# Editing a nanobody against a DM13 domain-containing protein

The target is a DM13 domain-containing protein from Cyanobacteriota, or possibly just one domain of it. The binder is a 126-residue nanobody.

Target sequence: MGAFSGTNDHTTSGNVGVAIIAGVGGDLAFQNFTTDAEGELNGYLTINGDLSKQTVDLGPLPAVEGSFNVSFPGDTDISLFDTVVVATGETGVGAARVP

Starting nanobody: QVQLVESGGGLVQPGGSLRLSCAASGSIAPLSRMGWYRQAPGKQRELVAHIGRSGSTKYADSVKGRFTISRDNAKNTVYLQMNSLKPEDTAVYYCNEEAAKFDFDGGGLEYTISSWGQGTQVTVSS

A model of the two together, with the target as the first chain:
Amino acid sequence: MGAFSGTNDHTTSGNVGVAIIAGVGGDLAFQNFTTDAEGELNGYLTINGDLSKQTVDLGPLPAVEGSFNVSFPGDTDISLFDTVVVATGETGVGAARVP
Amino acid sequence: QVQLVESGGGLVQPGGSLRLSCAASGSIAPLSRMGWYRQAPGKQRELVAHIGRSGSTKYADSVKGRFTISRDNAKNTVYLQMNSLKPEDTAVYYCNEEAAKFDFDGGGLEYTISSWGQGTQVTVSS
């Protein structure tokens, strides 16, 4: 449901949502993700895109395009977070609201 | 919240060197930049240098070639090596953290100062 917005520096598109697997934990499901950014991409689960507040560091994304899942720690209260931010180094690549 | 503690200030003769340290504790933002600002008597606080977690740096023109900022991510510590010090470098030096926020209307990540240390005095006098 949540669509990625790019930045002034990068065109990014695709969608992300929460996928909860009973008894296993939860994932962020990226769908049709694409970007013109190069290099390693890092993901962050945030409150309103604000990395000065509580943040889950998702680490390097497993892919730079396509559909893939990214795990978050099993003790994460996912209801606290509403925005996924993607960056390369200190440069913003994109962000999406997560319903 | 992050807490920042500066050390390494002192009195030094012109041409001398000092190394400032800034130890960070608590929750450090994942995309934070850490930096040094300084404030001379009667002047506004000004940027000296900052460094991102990836090692990217920026320096004020007045210190380029003389000051080097570095970062030890394992110790959450930022250093400012100050060489060839001049009387005009006399100031209180403050460490800070700048945290990122994604602005959907503003075209990407914005960095704003989220924390300040208490400062350490550097005095360059013959």

Residues are numbered sequentially along each chain, not by an antibody scheme. The site on the target combines strand residues, including Y44, V85 and A95 to R97, with loops carrying N8, G49 to S52, and E90. Of the nanobody's three binding loops, CDR1 starts against target Y44, L51 and T55, CDR2 meets E90, and the long CDR3 spreads across strands and loops.

Every structure and effect described here comes from a computer model of the interface, not from measurement. Each step edits the working design, the best one so far.

## Step 1: F102V

If F102V goes into the binder, is the complex more or less stable? Far less stable, the prediction says. In CDR3, F102 rests against target T7, V85, G94 and A95, and its backbone hydrogen-bonds to that of G49. With valine, no reliable binding arrangement emerges, probably because the small side chain cannot cover the same patch.

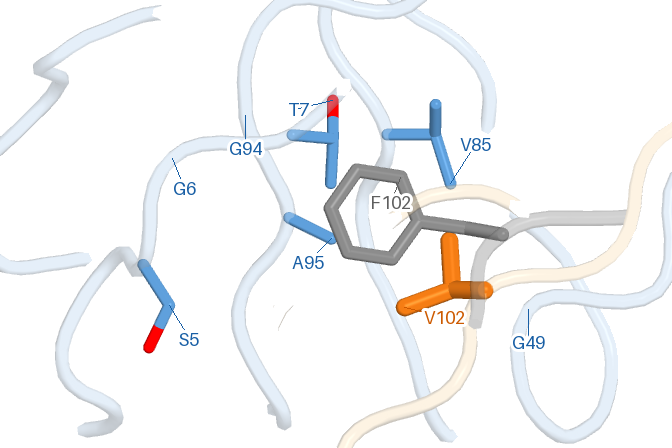
F102V near target T7, V85 and A95, with the old side chain gray, the new one orange and target residues blue. Each close-up shows one of several predicted models, with close polar atoms joined by dashes; the text counts only contacts that most of the models share.

## Step 2: L31I+Y111Q

Is L31I+Y111Q a help, a hindrance, or neither for binding? A large predicted hindrance. L31 in CDR1 touches target Y44 and L51, while Y111 in CDR3 hydrogen-bonds to the backbone of target E90. The variant cannot be placed with confidence. Altered branching at 31 or shorter reach at 111 could be responsible.

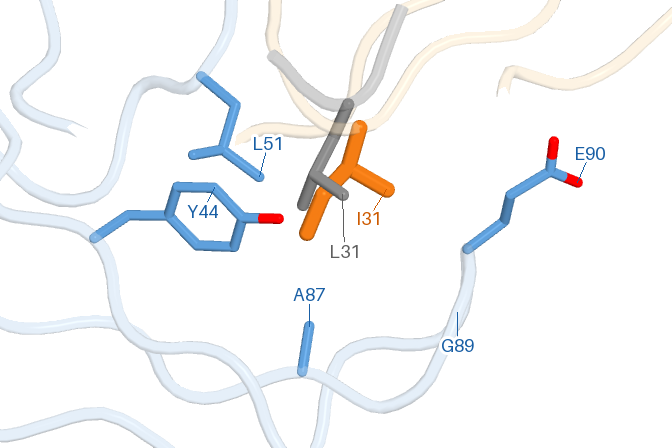
The L31I edit beside target Y44, L51 and A87.

## Step 3: L31Y

With L31Y, does the binder become less sticky toward the target? Yes, it is predicted to be less sticky. Tyrosine keeps leucine's contacts with target Y44 and L51, adds A87, G89 and E90, and hydrogen-bonds to the G89 backbone. Binder A29 also reaches target S52, and binder A100 and L109 lean on target L51. These gains do not explain the decline: more contacts need not mean a better design.

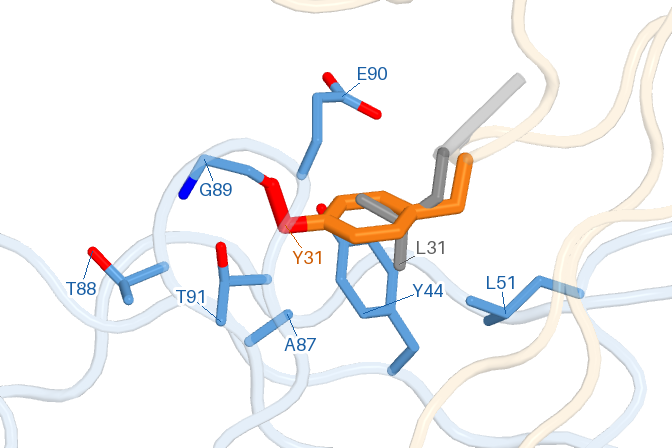
L31Y among target Y44, L51, A87, G89 and E90.

## Step 4: L109R

If L109R is made, does binding suffer? Yes, predicted binding suffers badly. L109 in CDR3 lies against target G92, and with arginine the nanobody finds no convincing position. A long, charged side chain seems a poor replacement for that nonpolar contact, at least in this design.

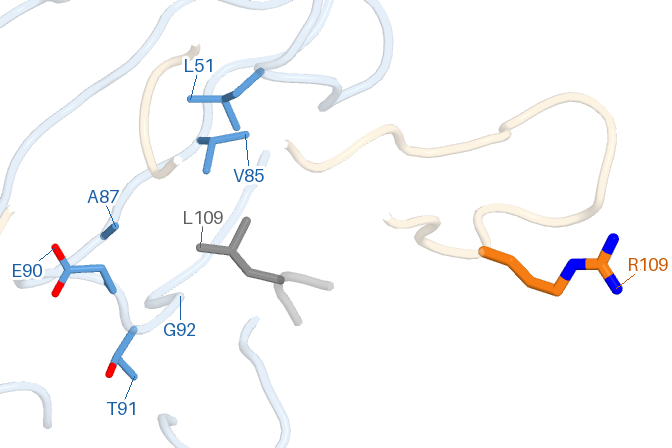
L109R, laid onto the earlier design's pose, near target L51, V85 and G92.

## Step 5: A100H

Does A100H make the complex more or less stable? Much less stable, as modelled. A100 in CDR3 forms a backbone-to-backbone hydrogen bond with target L51, and the histidine variant has no dependable fit. Where two backbones come so close, a bulky ring may be hard to accommodate. The starting nanobody remains the working design.

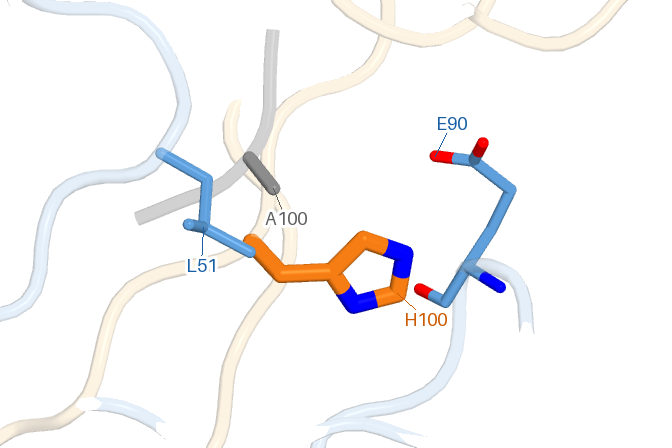
A100H beside target L51 and E90.

## Step 6: R53Q+A100P

What is the verdict on R53Q+A100P: help, hindrance, or neither? A help to predicted binding. In CDR2, Q53 keeps the backbone hydrogen bond that arginine makes to target E90. P100 preserves alanine's backbone bond to target L51 and also nestles against that leucine.

Proline may add nonpolar contact while stiffening the loop, but neither edit is tested alone, so neither can claim the credit. Both enter the working design.

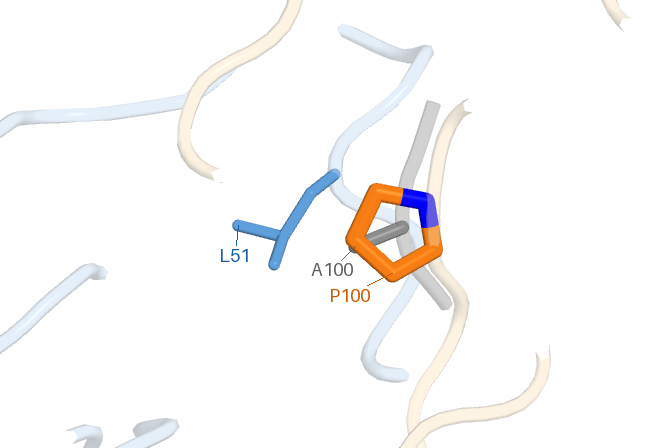
The A100P edit next to target L51.

## Step 7: P100G+F104L

Is the P100G+F104L variant less sticky toward the target? Yes, the model makes it less sticky. Glycine retains the backbone bond to target L51 but loses proline's side-chain contact. Further along CDR3, F104 covers target S5, T83, A95, A96 and R97, whereas leucine reaches only A95 and R97.

Binder G107 also loses its backbone bond to target N8, although binder F102 and L109 gain contacts. A floppier loop is one possible cause, but the two edits cannot be separated. The pair is dropped.

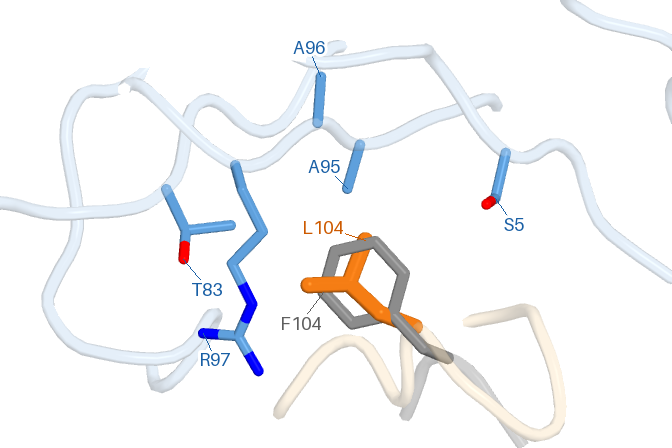
The F104L edit near target S5, T83 and A95 to R97.

## Step 8: G107S

Would binding suffer with G107S? No, it is expected to hold about steady. G107 in CDR3 pairs its backbone with that of target N8, while serine only grazes that residue. Neighboring binder G106 takes over the hydrogen bonding, which may compensate, and binder F104 loses touch with target A96. The working design keeps G107.

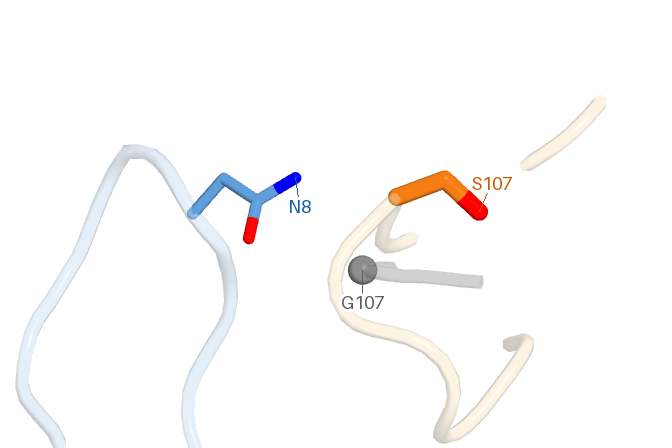
G107S beside target N8.

## Step 9: S54L+F104L+L109R

With S54L+F104L+L109R, is the complex more or less stable? More stable, by prediction. In CDR2, L54 gives up serine's side-chain hydrogen bond to target E90, keeps the backbone one, and settles against G89 and E90. Target E90 also gains a backbone bond from binder G55 and a contact with binder L31.

L104 keeps phenylalanine's partners except target S5, and R109 leaves target G92 without finding a lasting partner. Binder F102 trades target G94 and A95 for L51, and binder G107 loses its bond to target N8.

The closer fit around E90 is a plausible explanation, though no edit is isolated. All three enter the working design, including L109R, so damaging alone in step 4. An edit's effect evidently can depend on its surroundings.

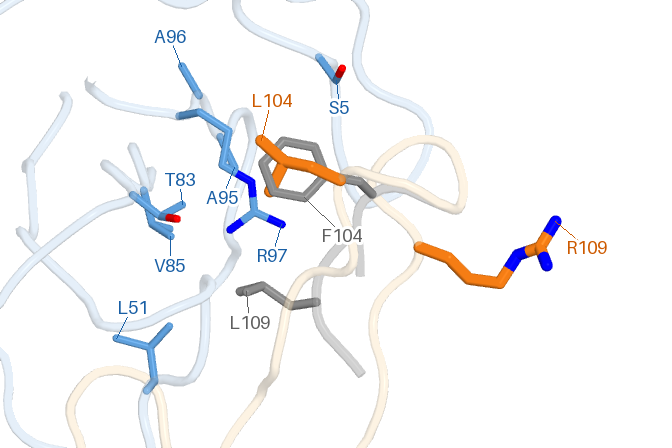
The F104L and L109R edits with target L51, T83, V85 and A95 to R97.

## Step 10: P30V

Does P30V help binding, hinder it, or neither? It hinders predicted binding severely. Proline and valine at this CDR1 position both touch target Y44, L51 and T55, and the only contact lost is binder G55's backbone bond to target E90. That hardly explains so large a drop; perhaps proline's ring holds CDR1 in a useful shape. P30 stays.

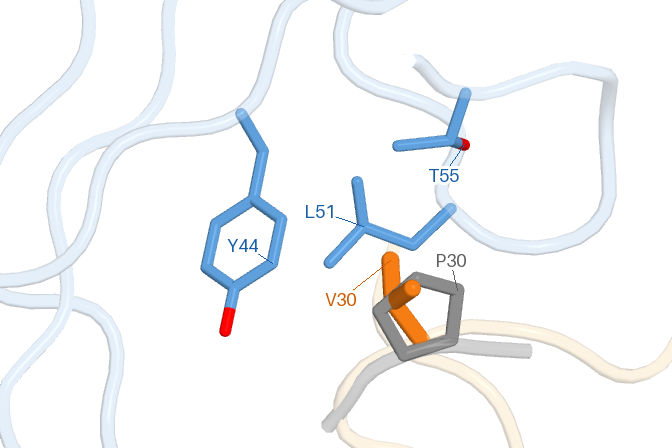
P30V against target Y44, L51 and T55.

## Step 11: L54F+F102G

Does L54F+F102G leave the binder less sticky? Yes, far less sticky in the model, with no trustworthy placement. Binder L54 sits against target G89 and E90, and binder F102 now contacts target T7, L51, V85 and G92. Removing the ring at 102 probably leaves that patch bare, in line with step 1, though extra bulk at 54 may contribute. Neither edit is kept.

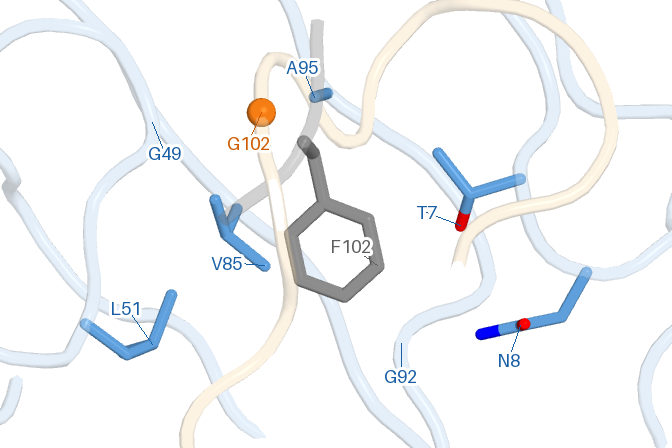
The F102G edit, laid onto the earlier design's pose, near target T7, L51, V85 and G92.

## Step 12: K101I+I113T

If K101I+I113T is made, does binding suffer? Yes, computed binding suffers greatly. In CDR3, K101 lies along target D50 and I113 against target S52, while the variant's position is too uncertain to assign contacts. Losing a positive charge beside aspartate could matter, as could a smaller, more polar residue at 113. The working design is unchanged.

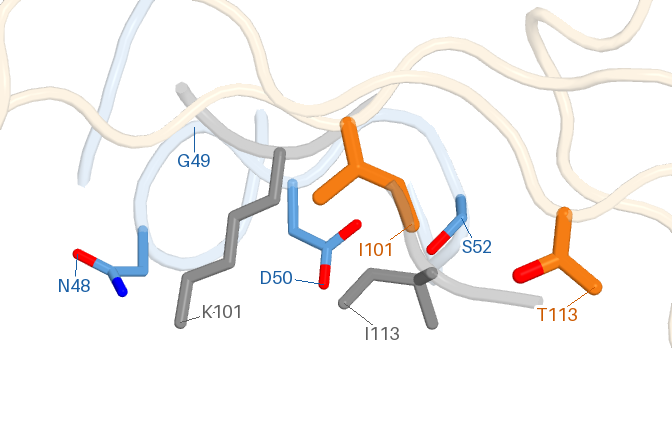
K101I+I113T near target N48, G49, D50 and S52.

## Step 13: L31N

Is the complex more or less stable with L31N? It is predicted to be far less stable. Binder L31 now touches target Y44, A87 and E90, and with asparagine no clear binding mode appears. Asparagine is close to leucine in size but polar, which suggests that nonpolar character matters here. L31 stays.

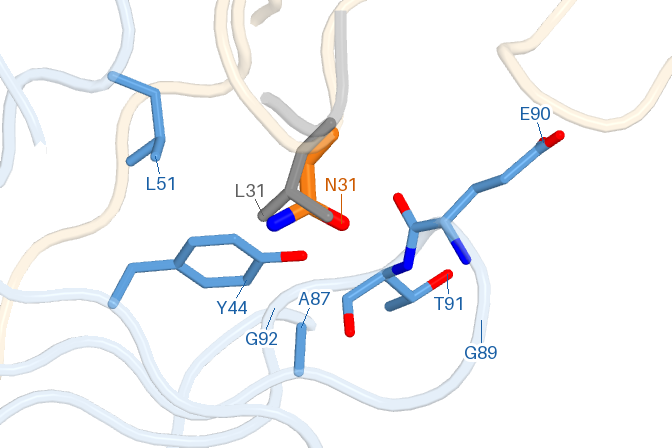
L31N, laid onto the earlier design's pose, among target Y44, L51, A87 and E90.

## Step 14: L31F+S56K+I113V

Is L31F+S56K+I113V a help, a hindrance, or neither? A major hindrance to modelled binding, leaving no credible arrangement. Phenylalanine adds bulk beside target Y44, lysine removes the CDR2 serine that hydrogen-bonds to target E90, and valine shortens the side chain touching target S52. Any of these might be to blame, and none is carried forward.

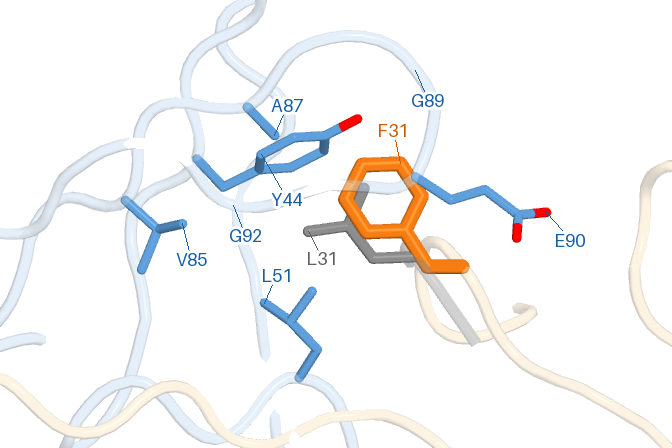
The L31F edit among target Y44, L51, A87 and E90.

## Step 15: L104V

With L104V, does the binder become less sticky? No, it is predicted to become stickier. Valine lets go of target T83 but keeps leucine's contacts with A95, A96 and R97. Next door, binder D105 gains a salt bridge with target R97. The shorter, beta-branched side chain may let CDR3 settle so that the opposite charges meet. V104 joins the working design.

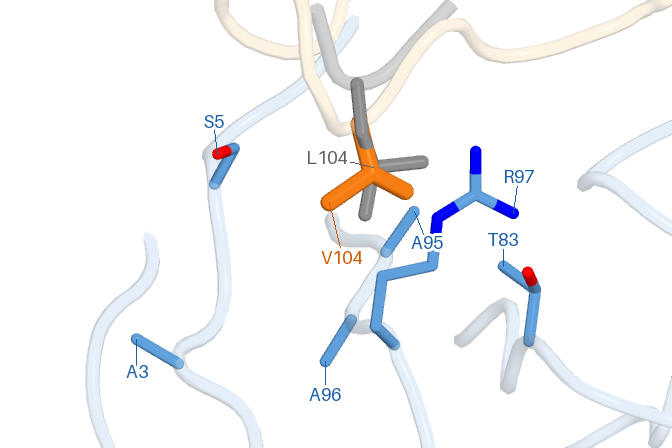
L104V near target T83, A95, A96 and R97.

## Step 16: V104Y+I113R

Does binding suffer under V104Y+I113R? Yes, expected binding falls sharply. Binder V104 rests on target A95 to R97 and binder I113 on target S52, but the variant cannot be reliably positioned. Earlier designs accommodate phenylalanine at 104, so ring size alone is a doubtful explanation; tyrosine's hydroxyl or the charge at 113 may matter. Both edits are discarded.

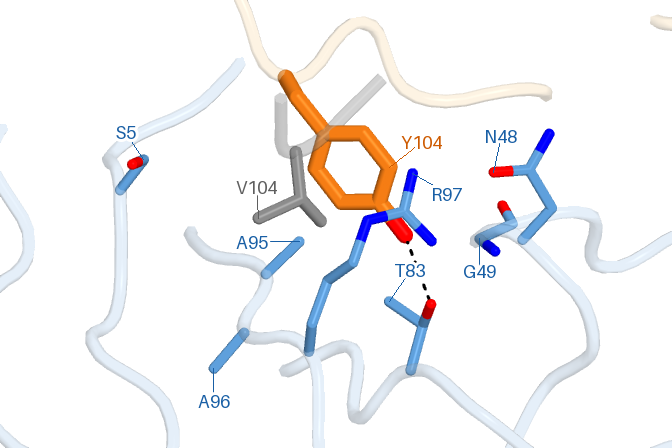
The V104Y edit near target S5, T83 and A95 to R97.

## Step 17: S56K+D105W

If S56K+D105W goes in, is the complex more or less stable? Much less stable, by computation, with no well-defined fit. The edits remove two polar partners: binder S56 for target E90, and binder D105 for target R97. Either loss could be costly, as could the added bulk. Lysine might seem a natural match for glutamate, yet both variants containing S56K fare badly. Neither edit is kept.

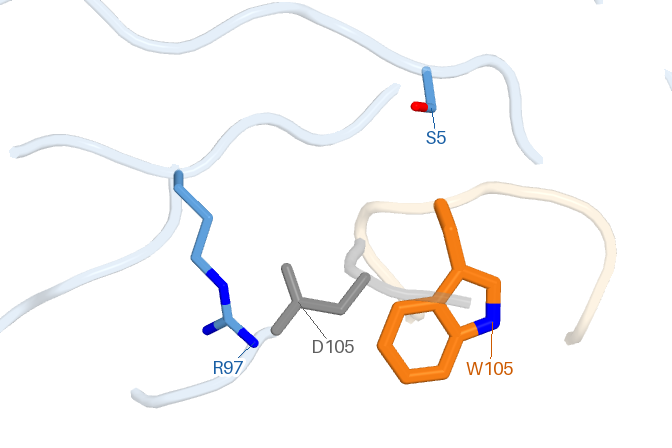
The D105W edit beside target S5 and R97.

## Step 18: E110Y

What is the verdict on E110Y: help, hindrance, or neither? A hindrance to predicted binding. E110 in CDR3 hydrogen-bonds to target N8, whereas tyrosine merely brushes it, and binder V104 loses contact with target R97. Glutamate's carboxylate appears better suited to the asparagine amide than an aromatic ring does. E110 stays.

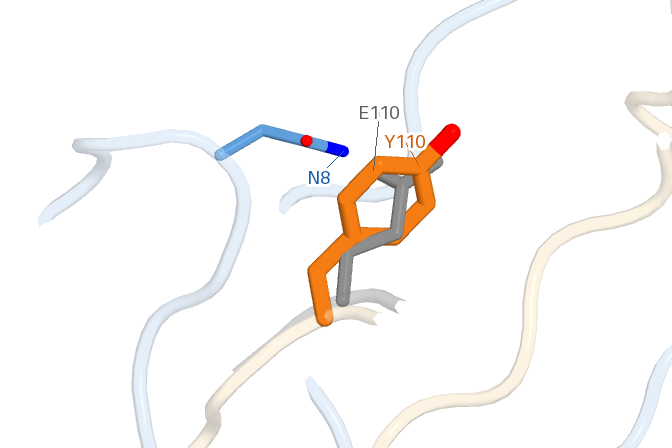
E110Y beside target N8.

## The resulting design: R53Q+S54L+A100P+F104V+L109R

The best design overall comes from step 15 and is predicted to bind far better than the start, with a confidently modelled interface. It carries the edits of steps 6, 9 and 15, with position 104 passing through leucine to valine.

Final nanobody: QVQLVESGGGLVQPGGSLRLSCAASGSIAPLSRMGWYRQAPGKQRELVAHIGQLGSTKYADSVKGRFTISRDNAKNTVYLQMNSLKPEDTAVYYCNEEAPKFDVDGGGREYTISSWGQGTQVTVSS

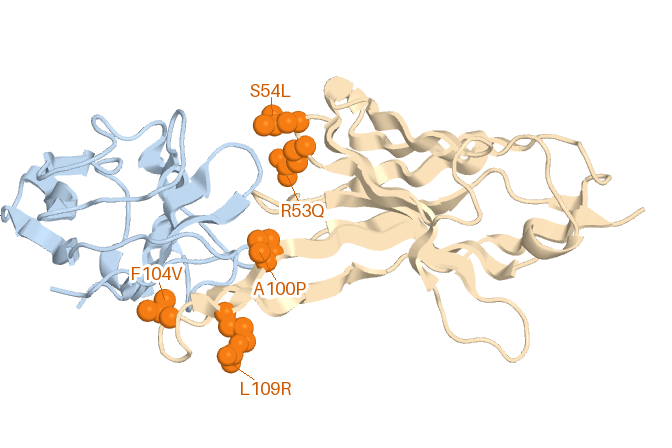
The whole final complex, with the target pale blue, the binder pale orange and side chains that differ from the start as orange spheres.

## What this target wants from a binder

Against target Y44 and L51, the predictions favor proline at binder position 30 and a medium-sized nonpolar leucine at 31. Around target E90, they favor a CDR2 that offers backbone hydrogen bonds from Q53, L54 and G55, along with the small hydroxyl side chain of S56.

In CDR3, they favor P100 and F102 pairing their backbones with target L51 and G49, with the phenylalanine ring covering target T7, L51, V85 and G92. A compact valine at 104 suits target A95 to R97, and acidic D105 and E110 meet target R97 and N8. Binder K101 and I113 rest on target D50 and S52, though the support for them, as for Q53, L54, S56, P100 and D105, comes from combined edits.

The predictions argue against shrinking binder F102, swapping P30 for valine, placing a polar or aromatic residue at 31, or putting histidine at 100 or tyrosine at 110. They tolerate arginine at 109 only alongside other edits, and they do not reward extra contacts for their own sake.